Substitutions in an antibody Fv modelled against a YwqK family antitoxin

The starting design was an antibody Fv, made of heavy and light variable domains, that lay across the β-strands of a YwqK family toxin-antitoxin system antitoxin from Mucilaginibacter sp. PPCGB 2223. All structures and outcomes described here came from structure prediction, and none was tested experimentally.

Target sequence: MEGVNTIANHNFNGISRHYFESGKIKSIENIADGKANGEVRNFREDGTIEGVQHYVNGAREGRQVVYFETGKIKVDANYKGGQPDGEVKIYNEDGTLFGIKIYKDGQEMSRQKF

Starting design: VH: EVQLLESGPELVRLGASVKVSCKASGYDFTDSYIYWVKQSHGKSLEWIGYIFVGLGMISYNQKFKGKATLTVDKSSSTAFMHLNSLTSEDSAVYYCAREDFNGDVGGFPEYWGQGTSVTVSS VL: DIVMTQAAPSVPVTPGESVSISCRSSKSLKDINGKNSLYWFLQRPGQSPQLLIYRASNRFSGVPDRFSGSGSGTAFTLRISKVEAEDVGVYYCMQDLEVPLTFGGGTKLDVK

Folding the sequences together gives this model.
């Protein structure tokens, strides 16, 4: 069963919910014209938040976050045009910074470890 | 408990392509980097690239851009490496290796698959 | 690219003796916190590499304490005290300070 959807003229606009076969929530997606546009939240099957992404016209754009099962930030990445671009901050489970990688056009250009 | 099981040996012809698989178990596949490493007979190890499974972030050694393509299938917990346009220089053992995302060890593969031998014959 | 050099391609050793294996880098491996991005691996005959030492001097889980790493900057040493027959294989150093990640050429420990 798909989640609750807002009725749109020819293309879906609104919130789309997807579920694991277990019935647990897998993702909550903002949709415009049938494509991800705005915030998307993803969950692990145990109910913990896996990540929060941002989309423009179906492509990842801006901040992308992956979480530890504890809810602390694991990766805080920047995307442009569906690819990593800019800083990617990588954290230890205790919340301290592990490292920073710099991406350009989807390719790691440099890294700094702490 | 952590295991990386690679696909079996490959004997392939010049100019063909090959796909090596690396099935992960014993941990959350999305919590890791998967590295690929080449070892030619009688030579040292060469890093090919990595993929961070959680976001699909890829980095290639420039030497292998265009030769190797890294992908993952999250549903099967399997990483793949495609090698195209094979030559005798591509004959090697190919390892996948997991980097656990953890601050104590930090940024290198600590668990390795058993290796996949690829032999390119004329 | 950072070049990793292991000057000795092999070292003969008798069980019970101690041995040191050297590794040099073309550039300092110290990160911003002064930690060395240098790793040691053992590849036993017919096996995949296994991690021994991370960040120059830290033993990985399950590695016997007869293995120790030392050094800083551009020069590093793996020491094996009281070598055992099972220590036979090729030892590699590796850096992950910069991409591409690079390995040394390896040093074969020939245990008699």

Residues were numbered sequentially along each chain, not by an antibody numbering scheme. Heavy CDR-H2 and CDR-H3 covered a hydrophobic patch formed by target V66, V75, V88 and I90, while heavy D31 paired with target K74 and heavy Y33 hydrogen-bonded to target K101. The light chain sat over the C-terminal end of the target, around E108, Q112 and K113. Each design carried one substitution made on the baseline, meaning the best design up to that point, and was compared with it.

Design 1. The substitution was Y to W at heavy position 50, in CDR-H2. The tyrosine had hydrogen-bonded to target Y103 and E108 and rested against E108. Computed binding went down sharply. The model could not place this variant reliably, so no new contacts could be read. Tryptophan is bulkier and lacks the hydroxyl, and either difference could have disturbed this polar site.

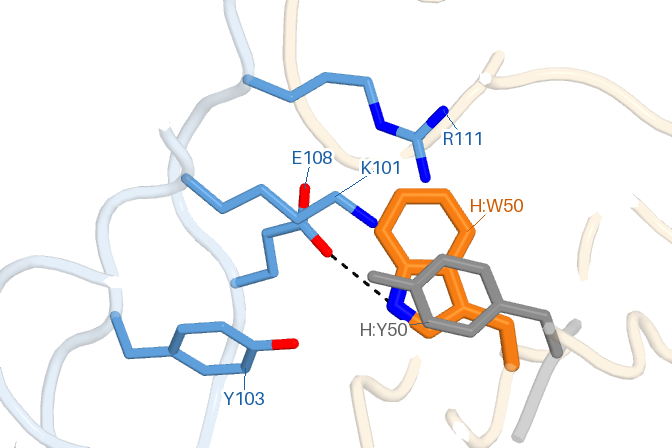
Y to W at heavy position 50 beside target K101, Y103, E108 and R111, with the old side chain in gray, the new one in orange and target residues in blue. These views use one predicted model apiece and draw its polar contacts as dashes; some don't hold up in repeat predictions, and the text doesn't count them.

Design 2. The same tyrosine, with its hydrogen bonds to target Y103 and E108, was replaced by the substitution Y to F at heavy position 50. This design came out far behind in the prediction, again without a dependable binding arrangement. Phenylalanine keeps the ring and removes only the hydroxyl, which suggested that the site needed a polar group and that aromatic packing was not enough.

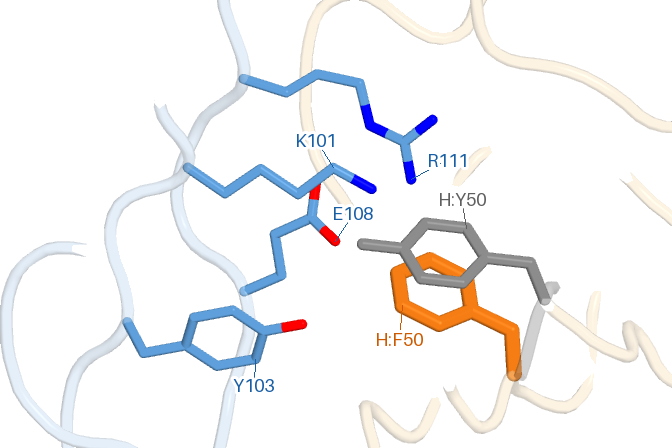
Y to F at heavy position 50, with target K101, Y103, E108 and R111.

Design 3. In CDR-L1, the substitution N to F at light position 33 replaced an asparagine that only grazed target K113 and F114. Computed binding went down. The placement of the Fv became uncertain, leaving no contacts to explain the result. A large ring may have been hard to accommodate where the loop met the end of the target.

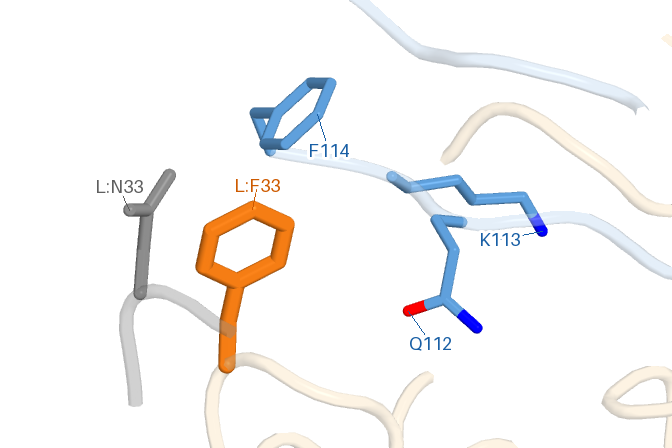
N to F at light position 33, near target Q112, K113 and F114.

Design 4. The substitution F to L at heavy position 101 altered a CDR-H3 residue that lay against target K74, V75 and I90. The design came out level in the prediction, and the baseline was kept. Leucine still reached K74 and I90 but not V75, while neighboring heavy N102 came to rest on target F68. That new contact may have offset the smaller hydrophobic surface.

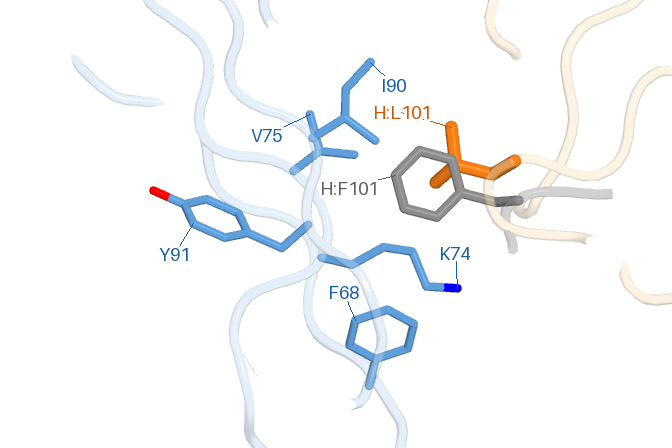
F to L at heavy position 101, among target F68, K74, V75, I90 and Y91.

Design 5. The substitution was D to R at light position 96, in CDR-L3, where the aspartate had formed a salt bridge with target K113. A large drop in computed binding followed, and the model found no trustworthy position for the Fv. The likely cause was the charge reversal, which removed the lysine's partner and put a long, positive side chain beside it.

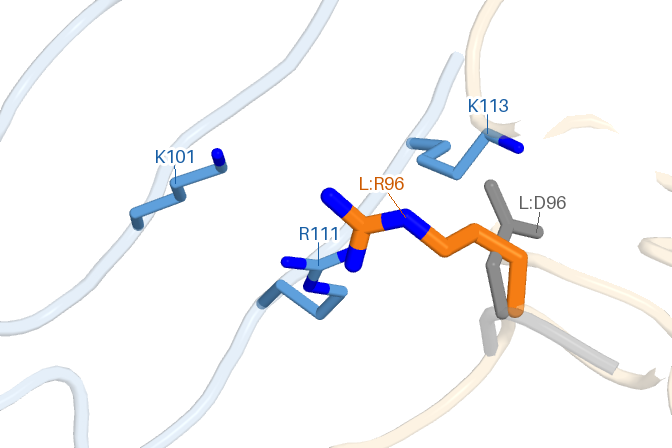
D to R at light position 96, overlaid on the earlier design's pose, with target K101, R111 and K113.

Design 6. Further along CDR-L3, V to Y at light position 99 replaced a valine that sat against target E108. The prediction put this design well behind the baseline. No reliable complex emerged, so the reason was uncertain. Target E108 also contacted heavy Y50, and a tyrosine may have crowded this meeting point of the heavy and light chains.

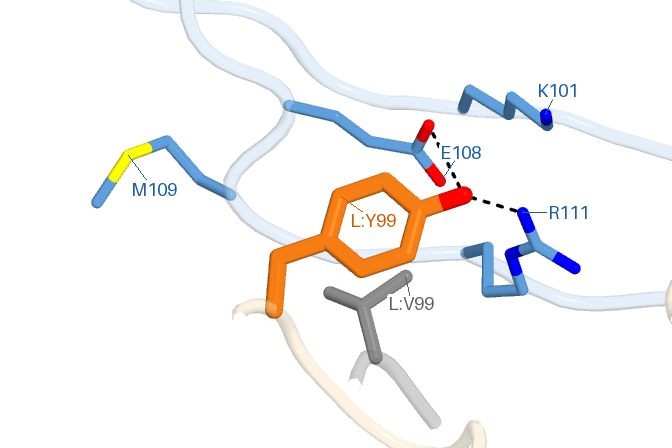
Target K101, E108, M109 and R111 around the substitution V to Y at light position 99.

Design 7. The substitution D to S at light position 31, in CDR-L1, replaced an aspartate that made only slight contact with target K113. Computed binding went up by a wide margin, and this design became the baseline. The serine nestled against target K113 and F114 and hydrogen-bonded to the backbone of F114. Elsewhere, heavy Y50 gained a hydrogen bond to target K101 and ceased to pack against E108, which heavy S59 now both touched and hydrogen-bonded to. A small, neutral hydroxyl side chain probably let the loop settle closer, since it can donate a hydrogen bond to backbone oxygen, which a charged aspartate cannot.

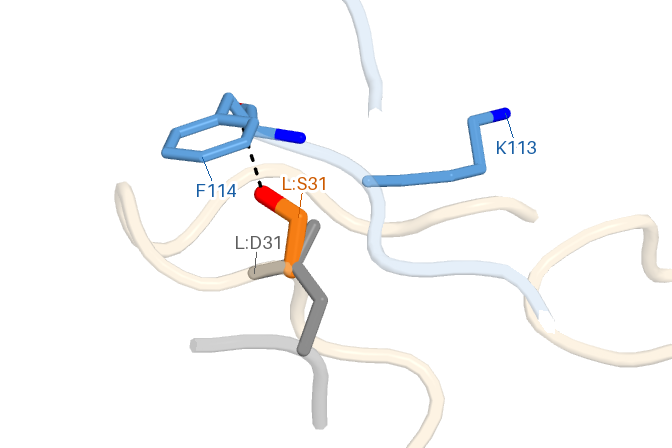
D to S at light position 31, next to target K113 and F114.

Design 8. The substitution was L to E at heavy position 55, in CDR-H2. The leucine side chain had covered target V66 and V75, and its backbone had hydrogen-bonded to target R60 and Y79. Computed binding fell steeply. The glutamate formed a salt bridge with R60, but the leucine's contacts were gone. Heavy F52 also left target V75, and heavy S59 lost its hydrogen bond to target E108, although heavy Y50 leaned on E108 again. The salt bridge apparently could not compensate for placing a charge on a hydrophobic patch and loosening the loop.

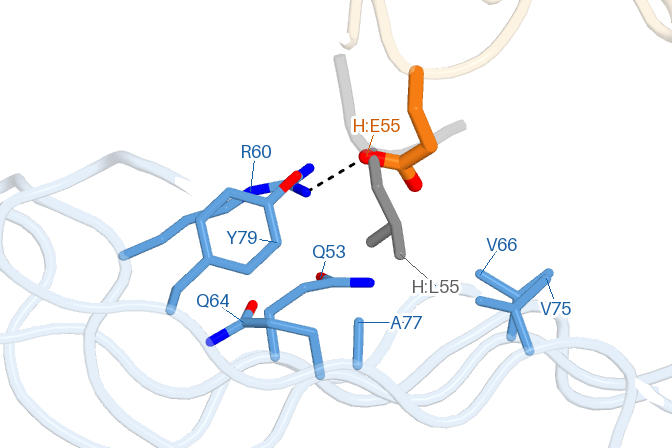
L to E at heavy position 55, with target Q53, R60, Q64, V66, V75, A77 and Y79.

Design 9. In CDR-L1, I to A at light position 32 shortened a residue that lay against target Q112 and F114 and shared a backbone-to-backbone hydrogen bond with target K113. This design came out behind in the prediction. Alanine kept only the contact with F114, and light S31 lost both its packing and its hydrogen bond to that residue. The isoleucine's bulk thus seemed to hold the loop where its neighbor could also engage.

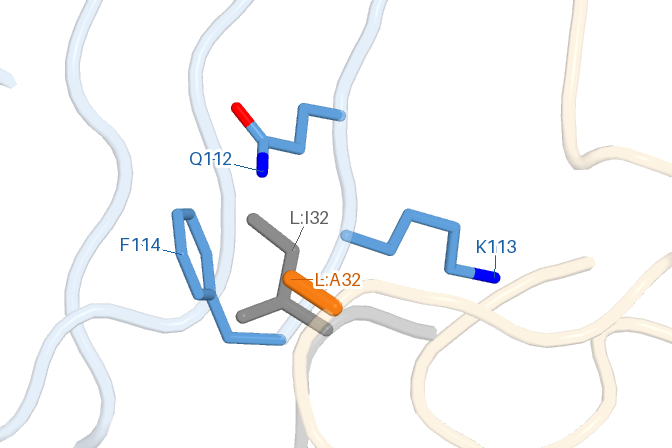
I to A at light position 32, beside target Q112, K113 and F114.

Design 10. The substitution L to I at light position 97, in CDR-L3, concerned a leucine in marginal contact with target R111 and K113. Computed binding was essentially unchanged, and the baseline stood. Isoleucine sat against K113, and heavy M57 picked up a contact with target Y103, but these brought no clear benefit. The position appeared to accept either of these similar aliphatic side chains.

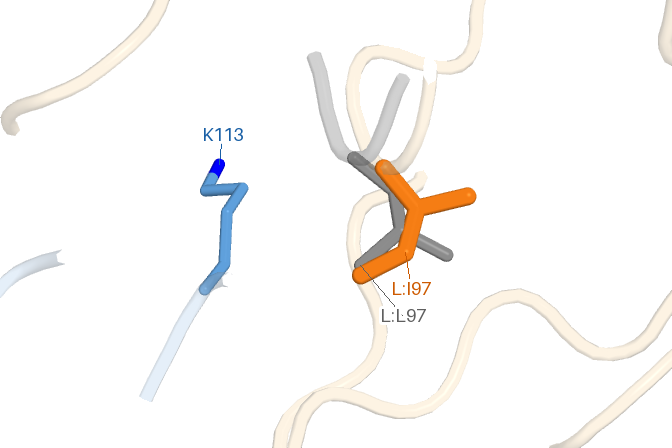
L to I at light position 97, shown with target K113.

Design 11. The substitution was N to T at light position 33, where the asparagine by now rested on target F114. The prediction placed the design about even with the baseline, so it was not carried forward. Threonine kept that contact and added a hydrogen bond to the F114 backbone, with no evident gain. Together with design 3, this suggested room for a small polar residue but not for a large ring.

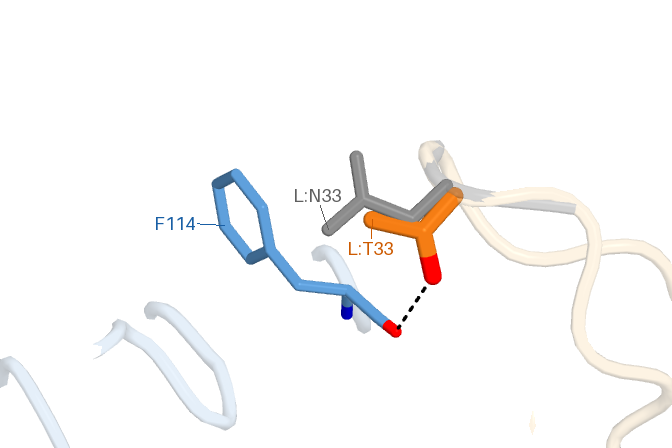
N to T at light position 33, next to target F114.

Design 12. In CDR-H2, G to E at heavy position 56 added a side chain where glycine had made no consistent contact with the target. Computed binding went up, and the substitution joined the baseline. The glutamate only brushed target R60 and Y79, so direct contacts explained little. Attraction to the positive R60 was a plausible contribution, and unlike the glutamate in design 8, this one displaced no hydrophobic side chain.

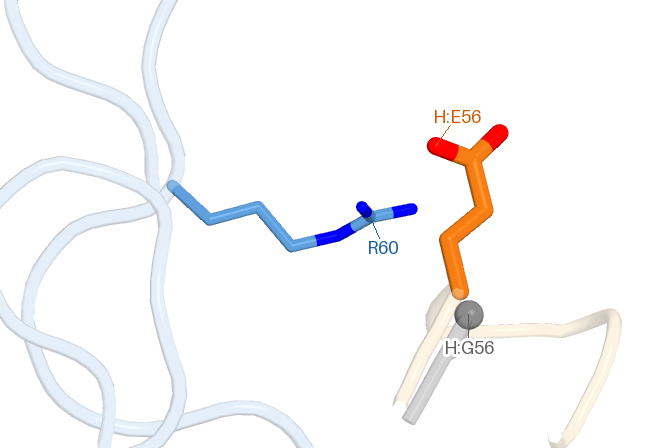
G to E at heavy position 56, near target R60.

Design 13. The substitution Y to D at heavy position 50 replaced a tyrosine then hydrogen-bonded to target K101, Y103 and E108. The design finished behind the baseline in the prediction. Aspartate formed salt bridges with K101 and R111 of the target but also sat near the like-charged E108. Among several shifts elsewhere, heavy S59 gained a hydrogen bond to target Y103, heavy L55 lost its backbone bond to target Y79, and light S31 slipped off target K113. With designs 1 and 2, this suggested that tyrosine's neutral hydroxyl best suited a site containing both charges.

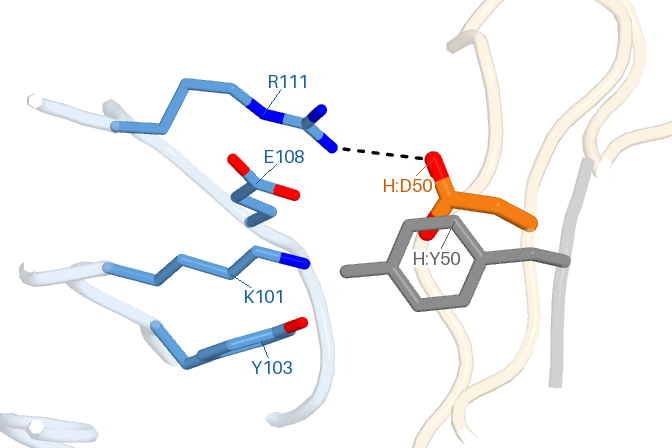
Y to D at heavy position 50, among target K101, Y103, E108 and R111.

Design 14. The substitution was G to F at heavy position 106, in CDR-H3, where the glycine at this stage only skimmed target F98. This design came out ahead in the prediction and became the baseline. The new ring lay against F98. Heavy Y50 traded its hydrogen bond to target Y103 for one to R111, and heavy F52 lost contact with target V75. Covering an available aromatic side chain probably outweighed these rearrangements.

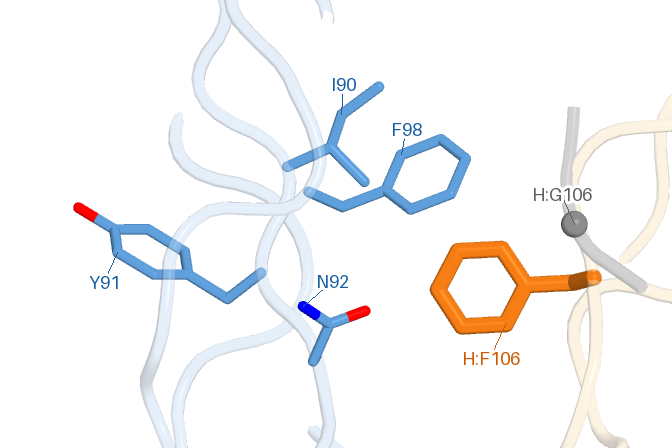
G to F at heavy position 106, with target I90, Y91, N92 and F98.

Design 15. The substitution F to L at heavy position 101 was made on this later baseline, in which the phenylalanine contacted target K74, V75 and I90 and its backbone hydrogen-bonded to K74. Computed binding went down. Leucine retained only the packing against K74. Heavy F52 returned to target V75 and heavy Y50 switched back from target R111 to Y103, while heavy I58 lost a backbone bond to Y103. In design 4, leucine had kept I90 and the loop had gained a contact, so the cost of losing the ring appeared to depend on the surrounding interface.

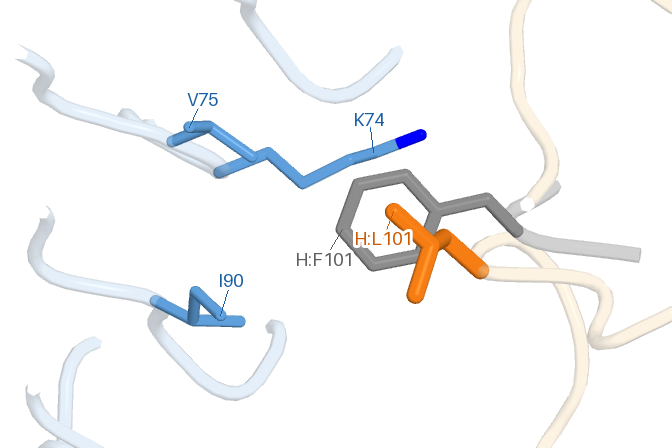
F to L at heavy position 101, beside target K74, V75 and I90.

Design 14 was the best overall. It combined D to S at light position 31, G to E at heavy position 56 and G to F at heavy position 106, and its computed binding was far above that of the starting design.

Final design: VH: EVQLLESGPELVRLGASVKVSCKASGYDFTDSYIYWVKQSHGKSLEWIGYIFVGLEMISYNQKFKGKATLTVDKSSSTAFMHLNSLTSEDSAVYYCAREDFNGDVFGFPEYWGQGTSVTVSS VL: DIVMTQAAPSVPVTPGESVSISCRSSKSLKSINGKNSLYWFLQRPGQSPQLLIYRASNRFSGVPDRFSGSGSGTAFTLRISKVEAEDVGVYYCMQDLEVPLTFGGGTKLDVK

Its interface was predicted with confidence and included a salt bridge between heavy E56 and target R60. Some like charges remained close, with heavy D28, K74 and D104 near target E50, R60 and E93, respectively.

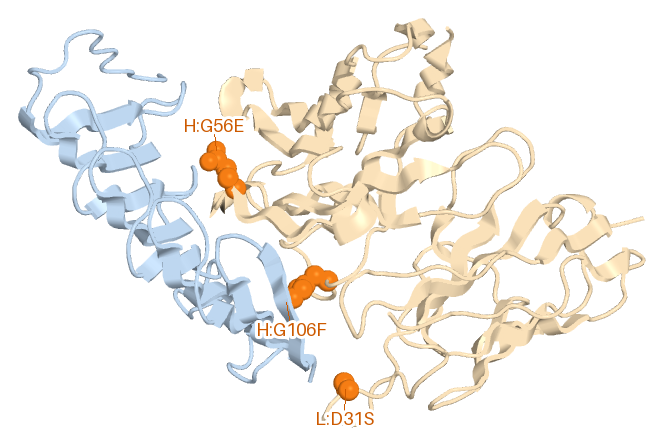
The whole final complex, with the target in pale blue, the binder in pale orange and side chains that differ from the start as orange spheres.

Against this target, the predictions favored hydrophobic cover for the strand surface: leucine at heavy 55 over target V66, and phenylalanines at heavy 101 over target V75 and I90 and at heavy 106 against target F98. They favored tyrosine at heavy 50 for the mixed charges of target K101, E108 and R111, and acidic residues at light 96 and heavy 56 opposite target K113 and R60. At the target's C-terminal end, they preferred a small hydroxyl side chain at light 31 and a sizeable aliphatic one at light 32, while light 33 and 97 tolerated conservative changes. They disfavored replacing the tyrosine at heavy 50, putting a charge at heavy 55, reversing the charge at light 96, trimming light 32, and adding large rings at light 33 or 99.